# Designing a minibinder against plant Mediator subunit 11

A methionine on one of the target's helices offers its flexible, nonpolar side chain to both the first and third helices of an 83-residue minibinder. The target is Mediator of RNA polymerase II transcription subunit 11, from flowering plants (Mesangiospermae). Nothing here is assayed: structures and effects on binding are all model predictions.

Target sequence: MASQFGPRISSVNSMDSQSQNTSLQRLHHVEKRIIRVLELAGGIMDELSNSTGPRVEVVNSHCREFMQSIKDIQVTLREEIKSACEYRPFEKCDYSSRIANEICCKKLEYVIEQLDSMKQSIEQYHNAV

Starting binder: MSLKEQVKQMRRNGDRLFKRVVRKAKEAGNPEYVRQAEEIYREILRLLDELEKAEDVEDILIILAQLVKAFGQLAVIEAKLDS

The two are predicted to dock like this:
């Protein structure tokens, strides 16, 4: 009797393992993108502090990729929260966590807009030479 | 490179850029740009301290974006001084 229930317990564990593996894959993807974002931020700062002055085309290229990478992470995180809420229709979703995430997304969007303005200002003043 | 080493490099770059901007602003006789550069540099140092302590992904992203913005603000002041 006990051995007959082993395979069904394995099947339930397989479903939990598959769901857990999918979440781990998304977490590893986000971690990889965070490392890239750190590298891009550092590269922008390296270039802006360059003793011979910044190469505007390098700054622009890194800023574009930096902003896109942040947007990609933001989208991934929003999808994880949305997915969790959709799979639990009979349980209260953590609305405080959803609100906090949405506030962070708005802050990021605002800062990204300011970065784009700063990039354009740097281009403008370098071209005036 | 580890986060700790990257923050250390960011501090070196911030110090280098700040000192260069202040030097140019003083040479131009522009105390307002000196004041602005000092304010931006204080924010950079605060943000770097926060980056070292950050544990949440979203906080790290916000802090990094704010750091890039602050470095950009110094670079704009420098570009104005060079023009």
């Amino acid at each position: 009797m006990a051995s007959q229930f082993g395979p069904r317990i394995s099947s339930v564990n397989s479903m939990d393992s598959q769901s857990q593996n999918t979440s781990l894959q998304r977490l590893h993807h986000v971690e990889k993108r965070i490392i890239r974002v750190l590298e891009l931020a550092g590269g922008i700062m390296d270039e802006l502090s360059n003793s011979t002055g910044p190469r505007v085309e390098v700054v622009n290229s890194h800023c574009r990729e930096f902003m896109q990478s942040i947007k990609d992470i933001q989208v991934t995180l929003r999808e994880e929260i949305k997915s969790a809420c959709e799979y639990r229709p009979f349980e209260k979703c953590d609305y405080s966590s959803r609100i906090a995430n949405e506030i962070c997304c708005k802050k990021l969007e605002y800062v990204i807009e300011q970065l784009d303005s700063m990039k354009q200002s740097i281009e403008q003043y370098h071209n005036a030479v | 490179m580890s986060l700790k080493e990257q923050v250390k490099q960011m501090r070196r770059n911030g110090d280098r850029l700040f000192k260069r901007v202040v030097r140019k602003a003083k040479e131009a006789g522009n105390p307002e740009y000196v004041r602005q550069a000092e304010e931006i540099y204080r924010e950079i140092l605060r943000l770097l301290d926060e980056l070292e302590k950050a544990e949440d992904v979203e906080d790290i992203l916000i802090i990094l974006a704010q750091l890039v913005k602050a470095f950009g603000q110094l670079a704009v002041i420098e570009a104005k001084l060079d023009s």

All mutations are in the binder. Each mutant is built on the running best, initially the starting binder, and compared with it. Its mutations carry forward only if it comes out ahead.

## Isoleucine in place of Met10, lysine of Asn13, serine of Arg20, glutamate of Gln73

In helix 1, Met10 rests on target Met45, Asn13 hydrogen-bonds to target Asp46 and Ser49, and Arg20 to the backbone around Ser49. Gln73, in helix 3, grazes target Met118. The mutant comes out behind in the prediction. Ile10 keeps its partner and Lys13 forms a salt bridge with target Asp46, but Ser20 and Glu73 hold nothing. The lost hydrogen bonds may outweigh the bridge.

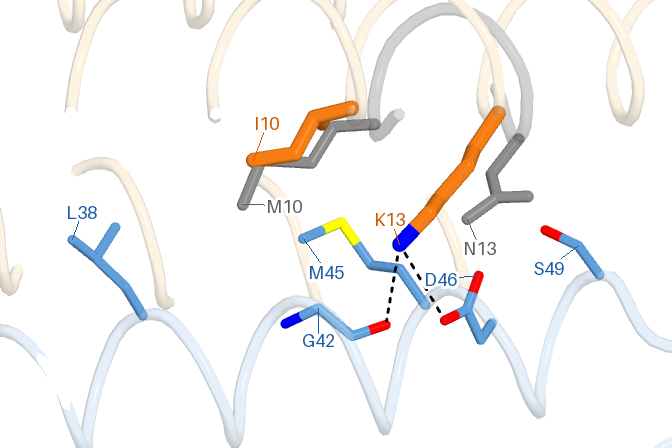
Lysine in place of Asn13 and isoleucine in place of Met10 by target Met45 and Asp46, with old side chains gray, new ones orange and target residues blue. Each close-up shows one of several predicted models, with close polar atoms joined by dashes; the text goes by what most predictions agree on, which may be fewer bonds.

## Leucine in place of Glu58, threonine of Val76

Early in helix 3, Glu58 lies against target Leu77 and Cys104 and hydrogen-bonds to Asn101. Toward the other end, Val76 brushes the surface around target Tyr125. This pair comes out far ahead in the prediction and becomes the running best.

The binder shifts: Leu58 meets target Cys104, Lys107 and Leu108, Thr76 hydrogen-bonds to the backbone of target Tyr125, and binder Asp56 and Asp59 form salt bridges with target Lys107. Leucine plausibly suits this largely nonpolar patch better than a carboxylate, though neither mutation is tested alone.

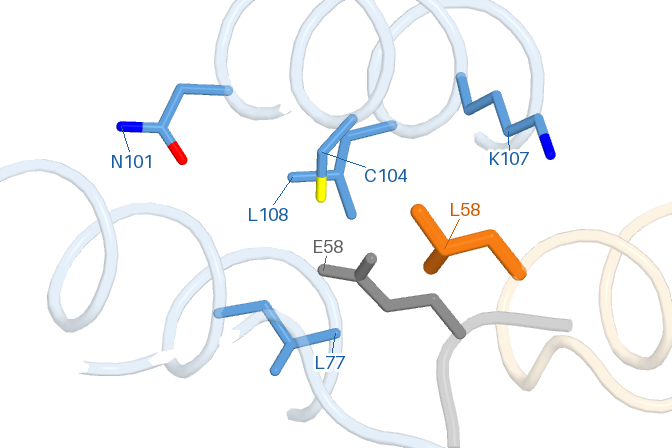
Leucine in place of Glu58, by target Cys104, Lys107 and Leu108.

## Threonine in place of Arg20, tryptophan of Leu61, tyrosine of Ile62, lysine of Gln66

Leu61 sits among target Val37, Ile70, Ile73 and Val111, and Ile62 against target Tyr110 and Val111. Arg20 and Gln66 hydrogen-bond to target Ser49 and Gln114, respectively. The mutations are expected to reduce affinity greatly. Trp61 stays in the pocket, but the other three lose their contacts, which may explain the drop.

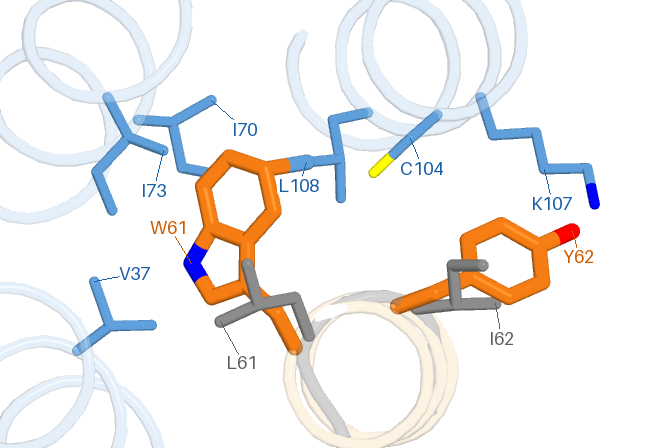
Tryptophan in place of Leu61 and tyrosine in place of Ile62 near target Ile70 and Leu108, the old binder overlaid on the new pose.

## Arginine in place of Met10, glutamate of Asn13, aspartate of Gly72, arginine of Gln73

Met10 and Asn13 cover target Met45, Asp46 and Ser49. Gly72 skims target Leu48 and Ile122, and Gln73 has a backbone hydrogen bond to target Ser121. The prediction puts this mutant far behind. Arg10 still reaches target Met45, but Arg73 disengages. Glu13 probably repels target Asp46, while Asp72, despite bonding to target Ser121, presses a charge against nonpolar Met118.

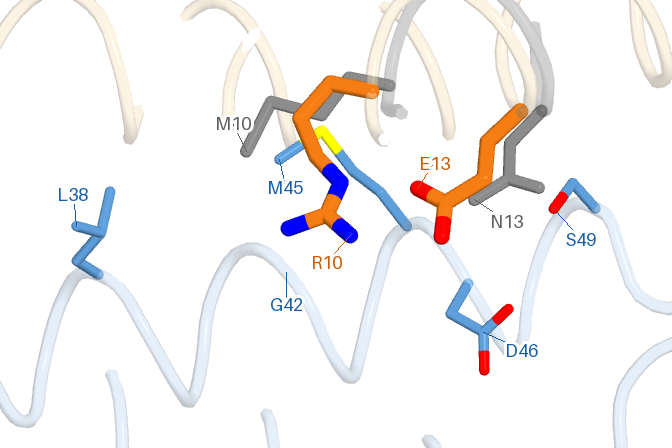
Glutamate in place of Asn13 and arginine in place of Met10, by target Met45 and Asp46.

## Alanine in place of Asp56, leucine of Thr76

Asp56, in a loop, pairs with target Lys107, and Thr76 bonds to target Tyr125. Reduced affinity is expected. Leu76 settles on target Ser121, Ile122 and Tyr125, but the binder moves, losing both bridges to target Lys107 and part of Leu58's packing. The local gain apparently cannot repay these distant losses.

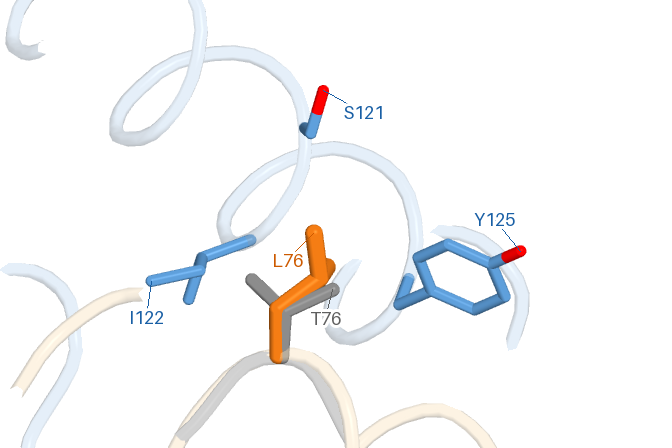
Leucine in place of Thr76 by target Ile122 and Tyr125, the old binder overlaid on the new pose.

## Arginine in place of Gln6, valine of Gln73

Gln6 lightly contacts target Leu38 and Glu39, while Gln73 has its backbone bond to target Ser121. In the prediction, the mutant falls behind. Arg6 gains a salt bridge to target Glu39, yet Val73 lacks the backbone bond, and a shift takes Asp56 and Leu58 off target Lys107, a likely cost.

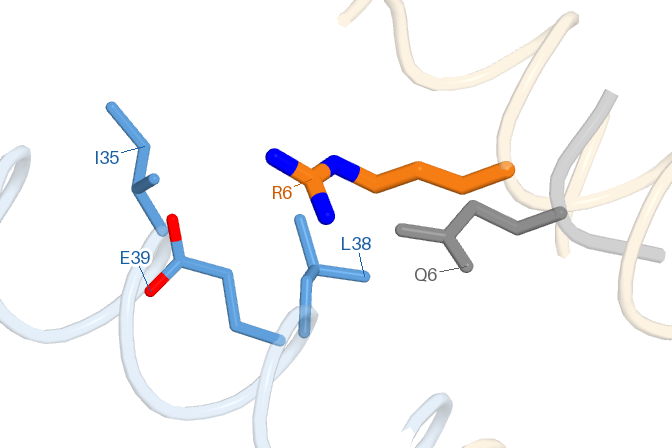
Arginine in place of Gln6, by target Leu38 and Glu39.

## Methionine in place of Leu3, tryptophan of Ile62, tyrosine of Val68, methionine of Phe71

Leu3 touches target Leu38, Ile62 target Tyr110 and Val111, and Phe71 target Met45. Val68 nestles among target Ala41, Ile44, Met118 and Ile122. This set is expected to reduce affinity sharply. No reliable bound arrangement emerges, so contacts cannot explain why, although tyrosine may be too large for valine's pocket.

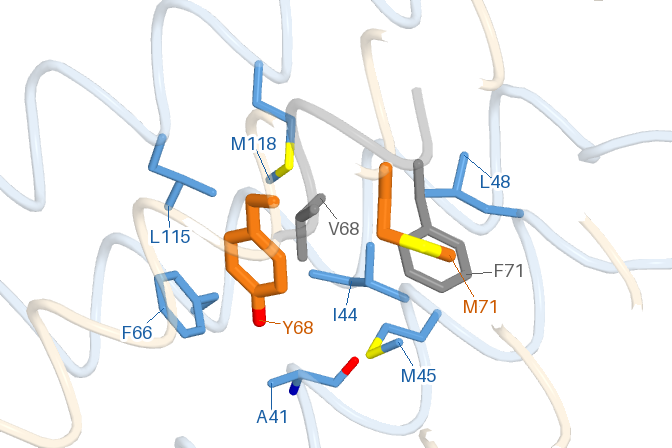
Tyrosine in place of Val68 and methionine in place of Phe71, with target Ala41, Ile44 and Met45.

## Lysine in place of Leu64, serine of Ala65, arginine of Lys69, methionine of Ala75

Leu64 lies on target Val37, Leu38, Ala41 and Phe66. Ala65 meets target Gln114, Lys69 bonds to target Ser117, and Ala75 touches target Leu48 and Tyr125. The mutant lands far behind in the prediction and cannot be placed with confidence. Burying a charge at position 64 is one possible cause.

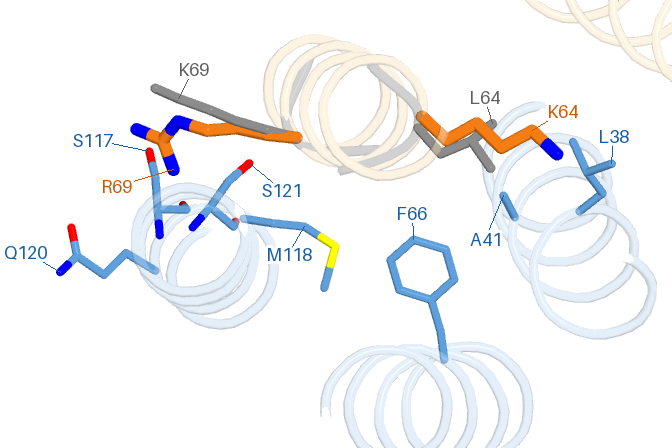
Lysine in place of Leu64 and arginine in place of Lys69 near target Phe66 and Ser117, the mutant overlaid on the earlier pose.

## Glutamate in place of Ile62, glutamine of Lys69

Ile62 covers target Tyr110 and Val111, while Lys69 runs along target Ser117, Met118 and Ser121, bonding to both serines. A large reduction in affinity is expected. Glu62 keeps the same neighbours but probably suits their hydrophobic surface poorly, and the shorter Gln69 loses the hydrogen bonds.

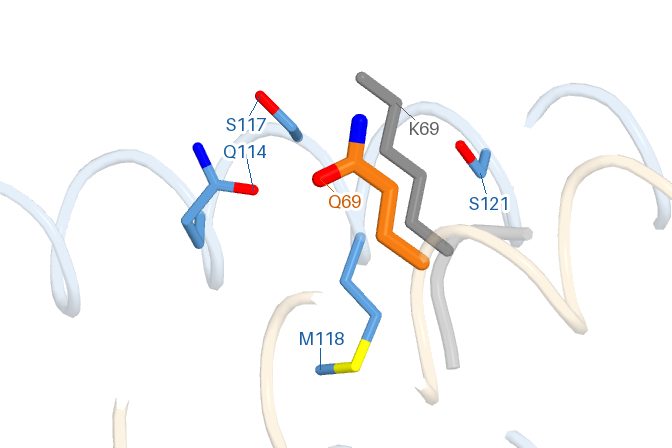
Glutamine in place of Lys69, by target Ser117 and Ser121.

## Leucine in place of Arg16, glutamine of Leu58, leucine of Val68, asparagine of Lys69

Arg16 grazes target Ser49. Leu58, Val68 and Lys69 hold helix 3 against target Leu108, Ile44 and Ser117, respectively. This combination comes out well behind in the prediction. Gln58 bonds to target Asn101 and Leu68 stays packed, but Leu16 and Asn69 touch little. The shifted binder also loses its bridges to target Lys107, so the cost may be shared.

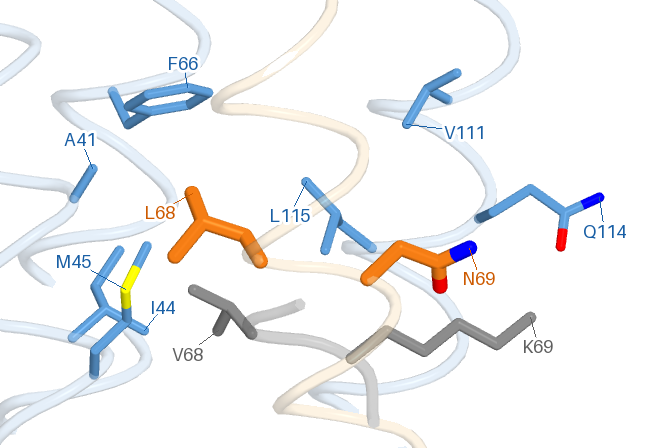
Leucine in place of Val68 and asparagine in place of Lys69, by target Ile44, Phe66 and Gln114.

## Lysine in place of Leu3, isoleucine of Gln6, glutamate of both Leu58 and Thr76

Leu3 and, faintly, Gln6 touch target Leu38. Leu58 leans on target Cys104, Lys107 and Leu108, and Thr76 bonds to target Tyr125. The mutations are expected to reduce affinity substantially. Lys3 and Ile6 contact target Leu38 and Glu76 bonds to target Ser121, but Glu58 returns to target Leu77 and the bridges to Lys107 vanish. This suggests that leucine at 58 helps set the pose.

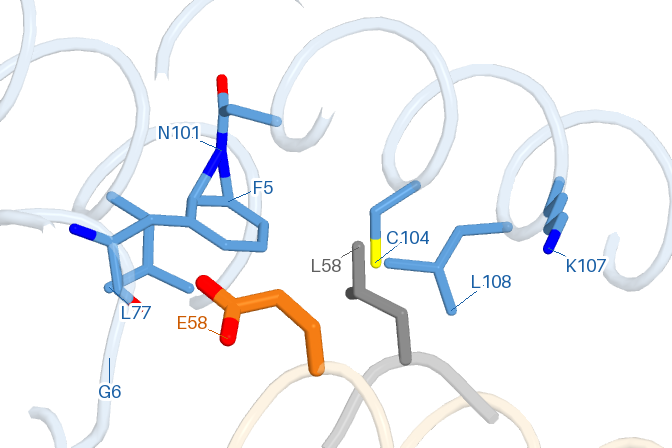
Glutamate in place of Leu58, by target Leu77, Cys104 and Lys107.

## Isoleucine in place of Gln6, glycine of Thr76

Gln6 skirts target Leu38 and Glu39, and Thr76 holds the backbone of target Tyr125. The mutant comes out about level in the prediction and is not kept. Both new residues make only glancing contact, so threonine's hydrogen bond seems dispensable.

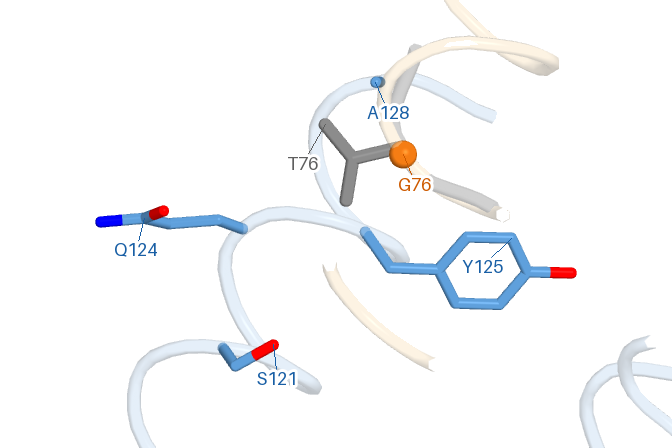
Glycine in place of Thr76, by target Tyr125 and Ala128.

## Glutamine in place of Arg20, tyrosine of Ile60

Arg20 bonds to the backbone of target Ser49, and Ile60 just reaches target Leu38. The prediction places this pair behind. Tyr60 gains contact with target Ile34, but Gln20 loses the hydrogen bond, perhaps for want of arginine's length.

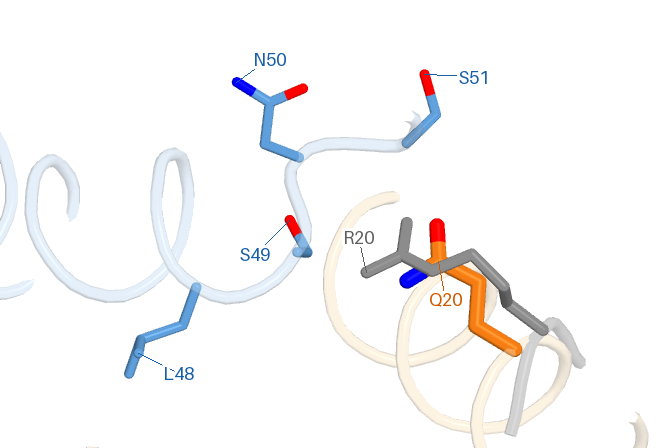
Glutamine in place of Arg20, by target Ser49 and Asn50.

## Tyrosine in place of Val57, glutamate of Leu67

Val57 rests on target Ile34, and Leu67 on target Met45. Together the mutations are expected to reduce affinity. Both contacts persist and Tyr57 adds target Glu31, but binder Leu58, Leu61 and Leu64 lose some packing. Extra bulk or a charge against methionine could be responsible.

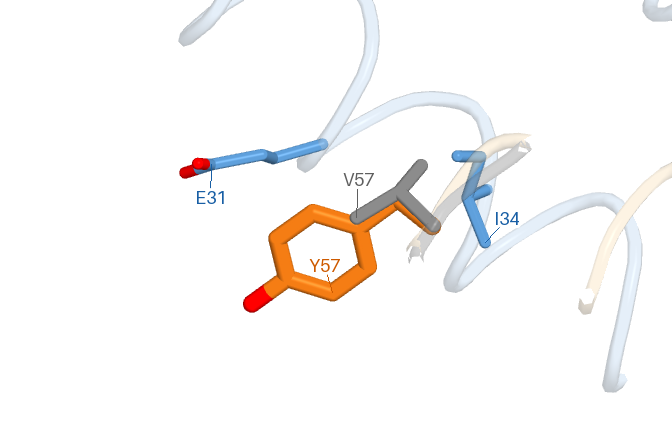
Tyrosine in place of Val57 by target Glu31 and Ile34, the old binder overlaid on the new pose.

## Aspartate in place of Arg16, alanine of Val68

Arg16 only brushes target Ser49, whereas Val68 fills the space among target Ala41, Ile44, Met118 and Ile122. The mutant comes out far behind in the prediction. Asp16 has no lasting partner and Ala68 retains only target Met118, probably leaving the pocket underfilled.

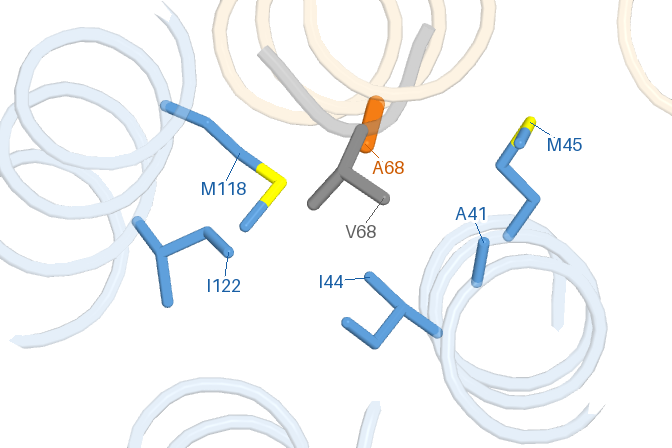
Alanine in place of Val68, by target Ala41, Ile44 and Met118.

## Proline in place of Asp59, valine of Thr76

Asp59 pairs with target Lys107, and Thr76 bonds to target Tyr125. These mutations are expected to reduce affinity. Val76 lies on target Ser121, Ile122 and Tyr125, the pose shifts, and both salt bridges disappear. This resembles the Leu76 mutant, but each also removes an aspartate, and proline may disturb the helix.

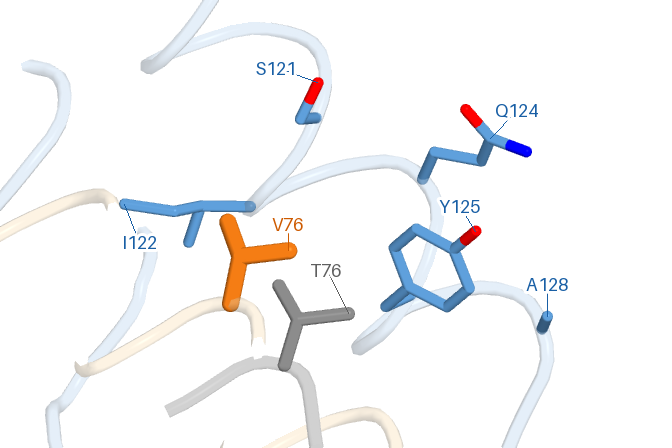
Valine in place of Thr76, by target Ser121, Ile122 and Tyr125.

## Arginine in place of Gln9, glutamate of Lys53, alanine of Leu61, leucine of Gly72

Gln9 grazes target Asp46, and Lys53, in helix 2, has no stable target partner. Leu61 occupies the pocket around target Ile70, while Gly72 scarcely reaches target Leu48, Ile122 and Tyr125. The mutant comes out ahead in the prediction and becomes the running best.

Leu72 packs against the residues glycine only approached, and Arg9 forms a salt bridge with target Asp46. Ala61 keeps only target Ile70, and Glu53 stays free. Filling a hydrophobic gap and pairing charges plausibly help, though no mutation is isolated.

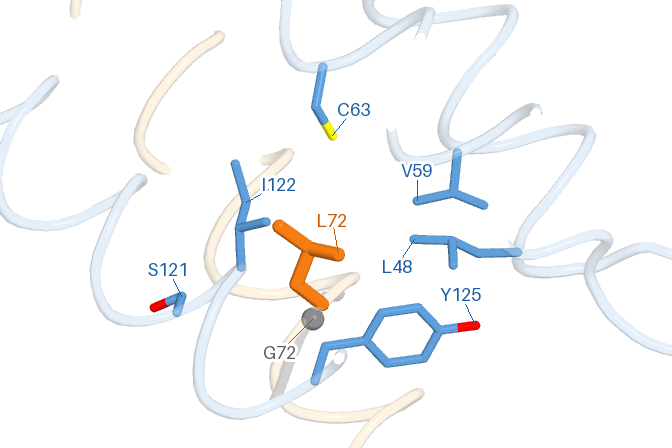
Leucine in place of Gly72, by target Leu48, Ile122 and Tyr125.

## The resulting design

The overall best carries Arg9, Glu53, Leu58, Ala61, Leu72 and Thr76. It comes out far ahead of the start in the prediction, with a confidently modelled interface.

Final binder: MSLKEQVKRMRRNGDRLFKRVVRKAKEAGNPEYVRQAEEIYREILRLLDELEEAEDVLDIAIILAQLVKAFLQLATIEAKLDS

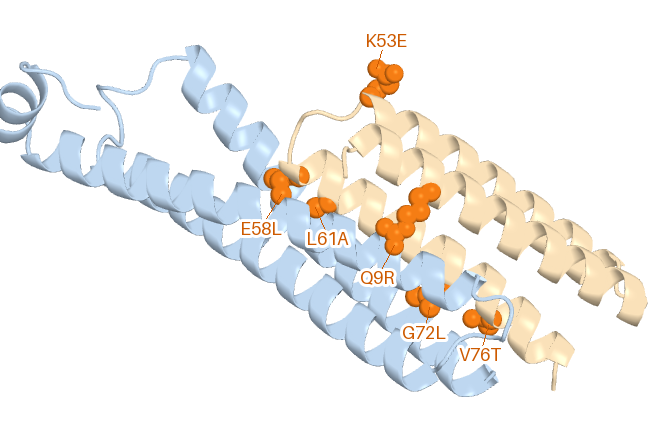
The final complex, with the target pale blue, the binder pale orange and side chains that differ from the start as orange spheres.

## What this target wants

The predictions favor a hydrophobic face on binder helix 3: leucine at 58, 64 and 72, isoleucine at 62, a valine-sized side chain at 68, and Leu67 and Phe71 joining Met10 around target Met45. Small residues appear tolerated at 61 and 76.

Around that face they favor matched polar partners: Asp56 and Asp59 for target Lys107, Arg9 and Asn13 for target Asp46, Lys69 for target Ser117, and Arg20 for the backbone near target Ser49.

Although every mutant combines mutations, the predictions argue against charges on the hydrophobic face, an acid beside target Asp46, bulky aromatics in place of the aliphatic residues of helix 3, and local gains that draw the binder off target Lys107.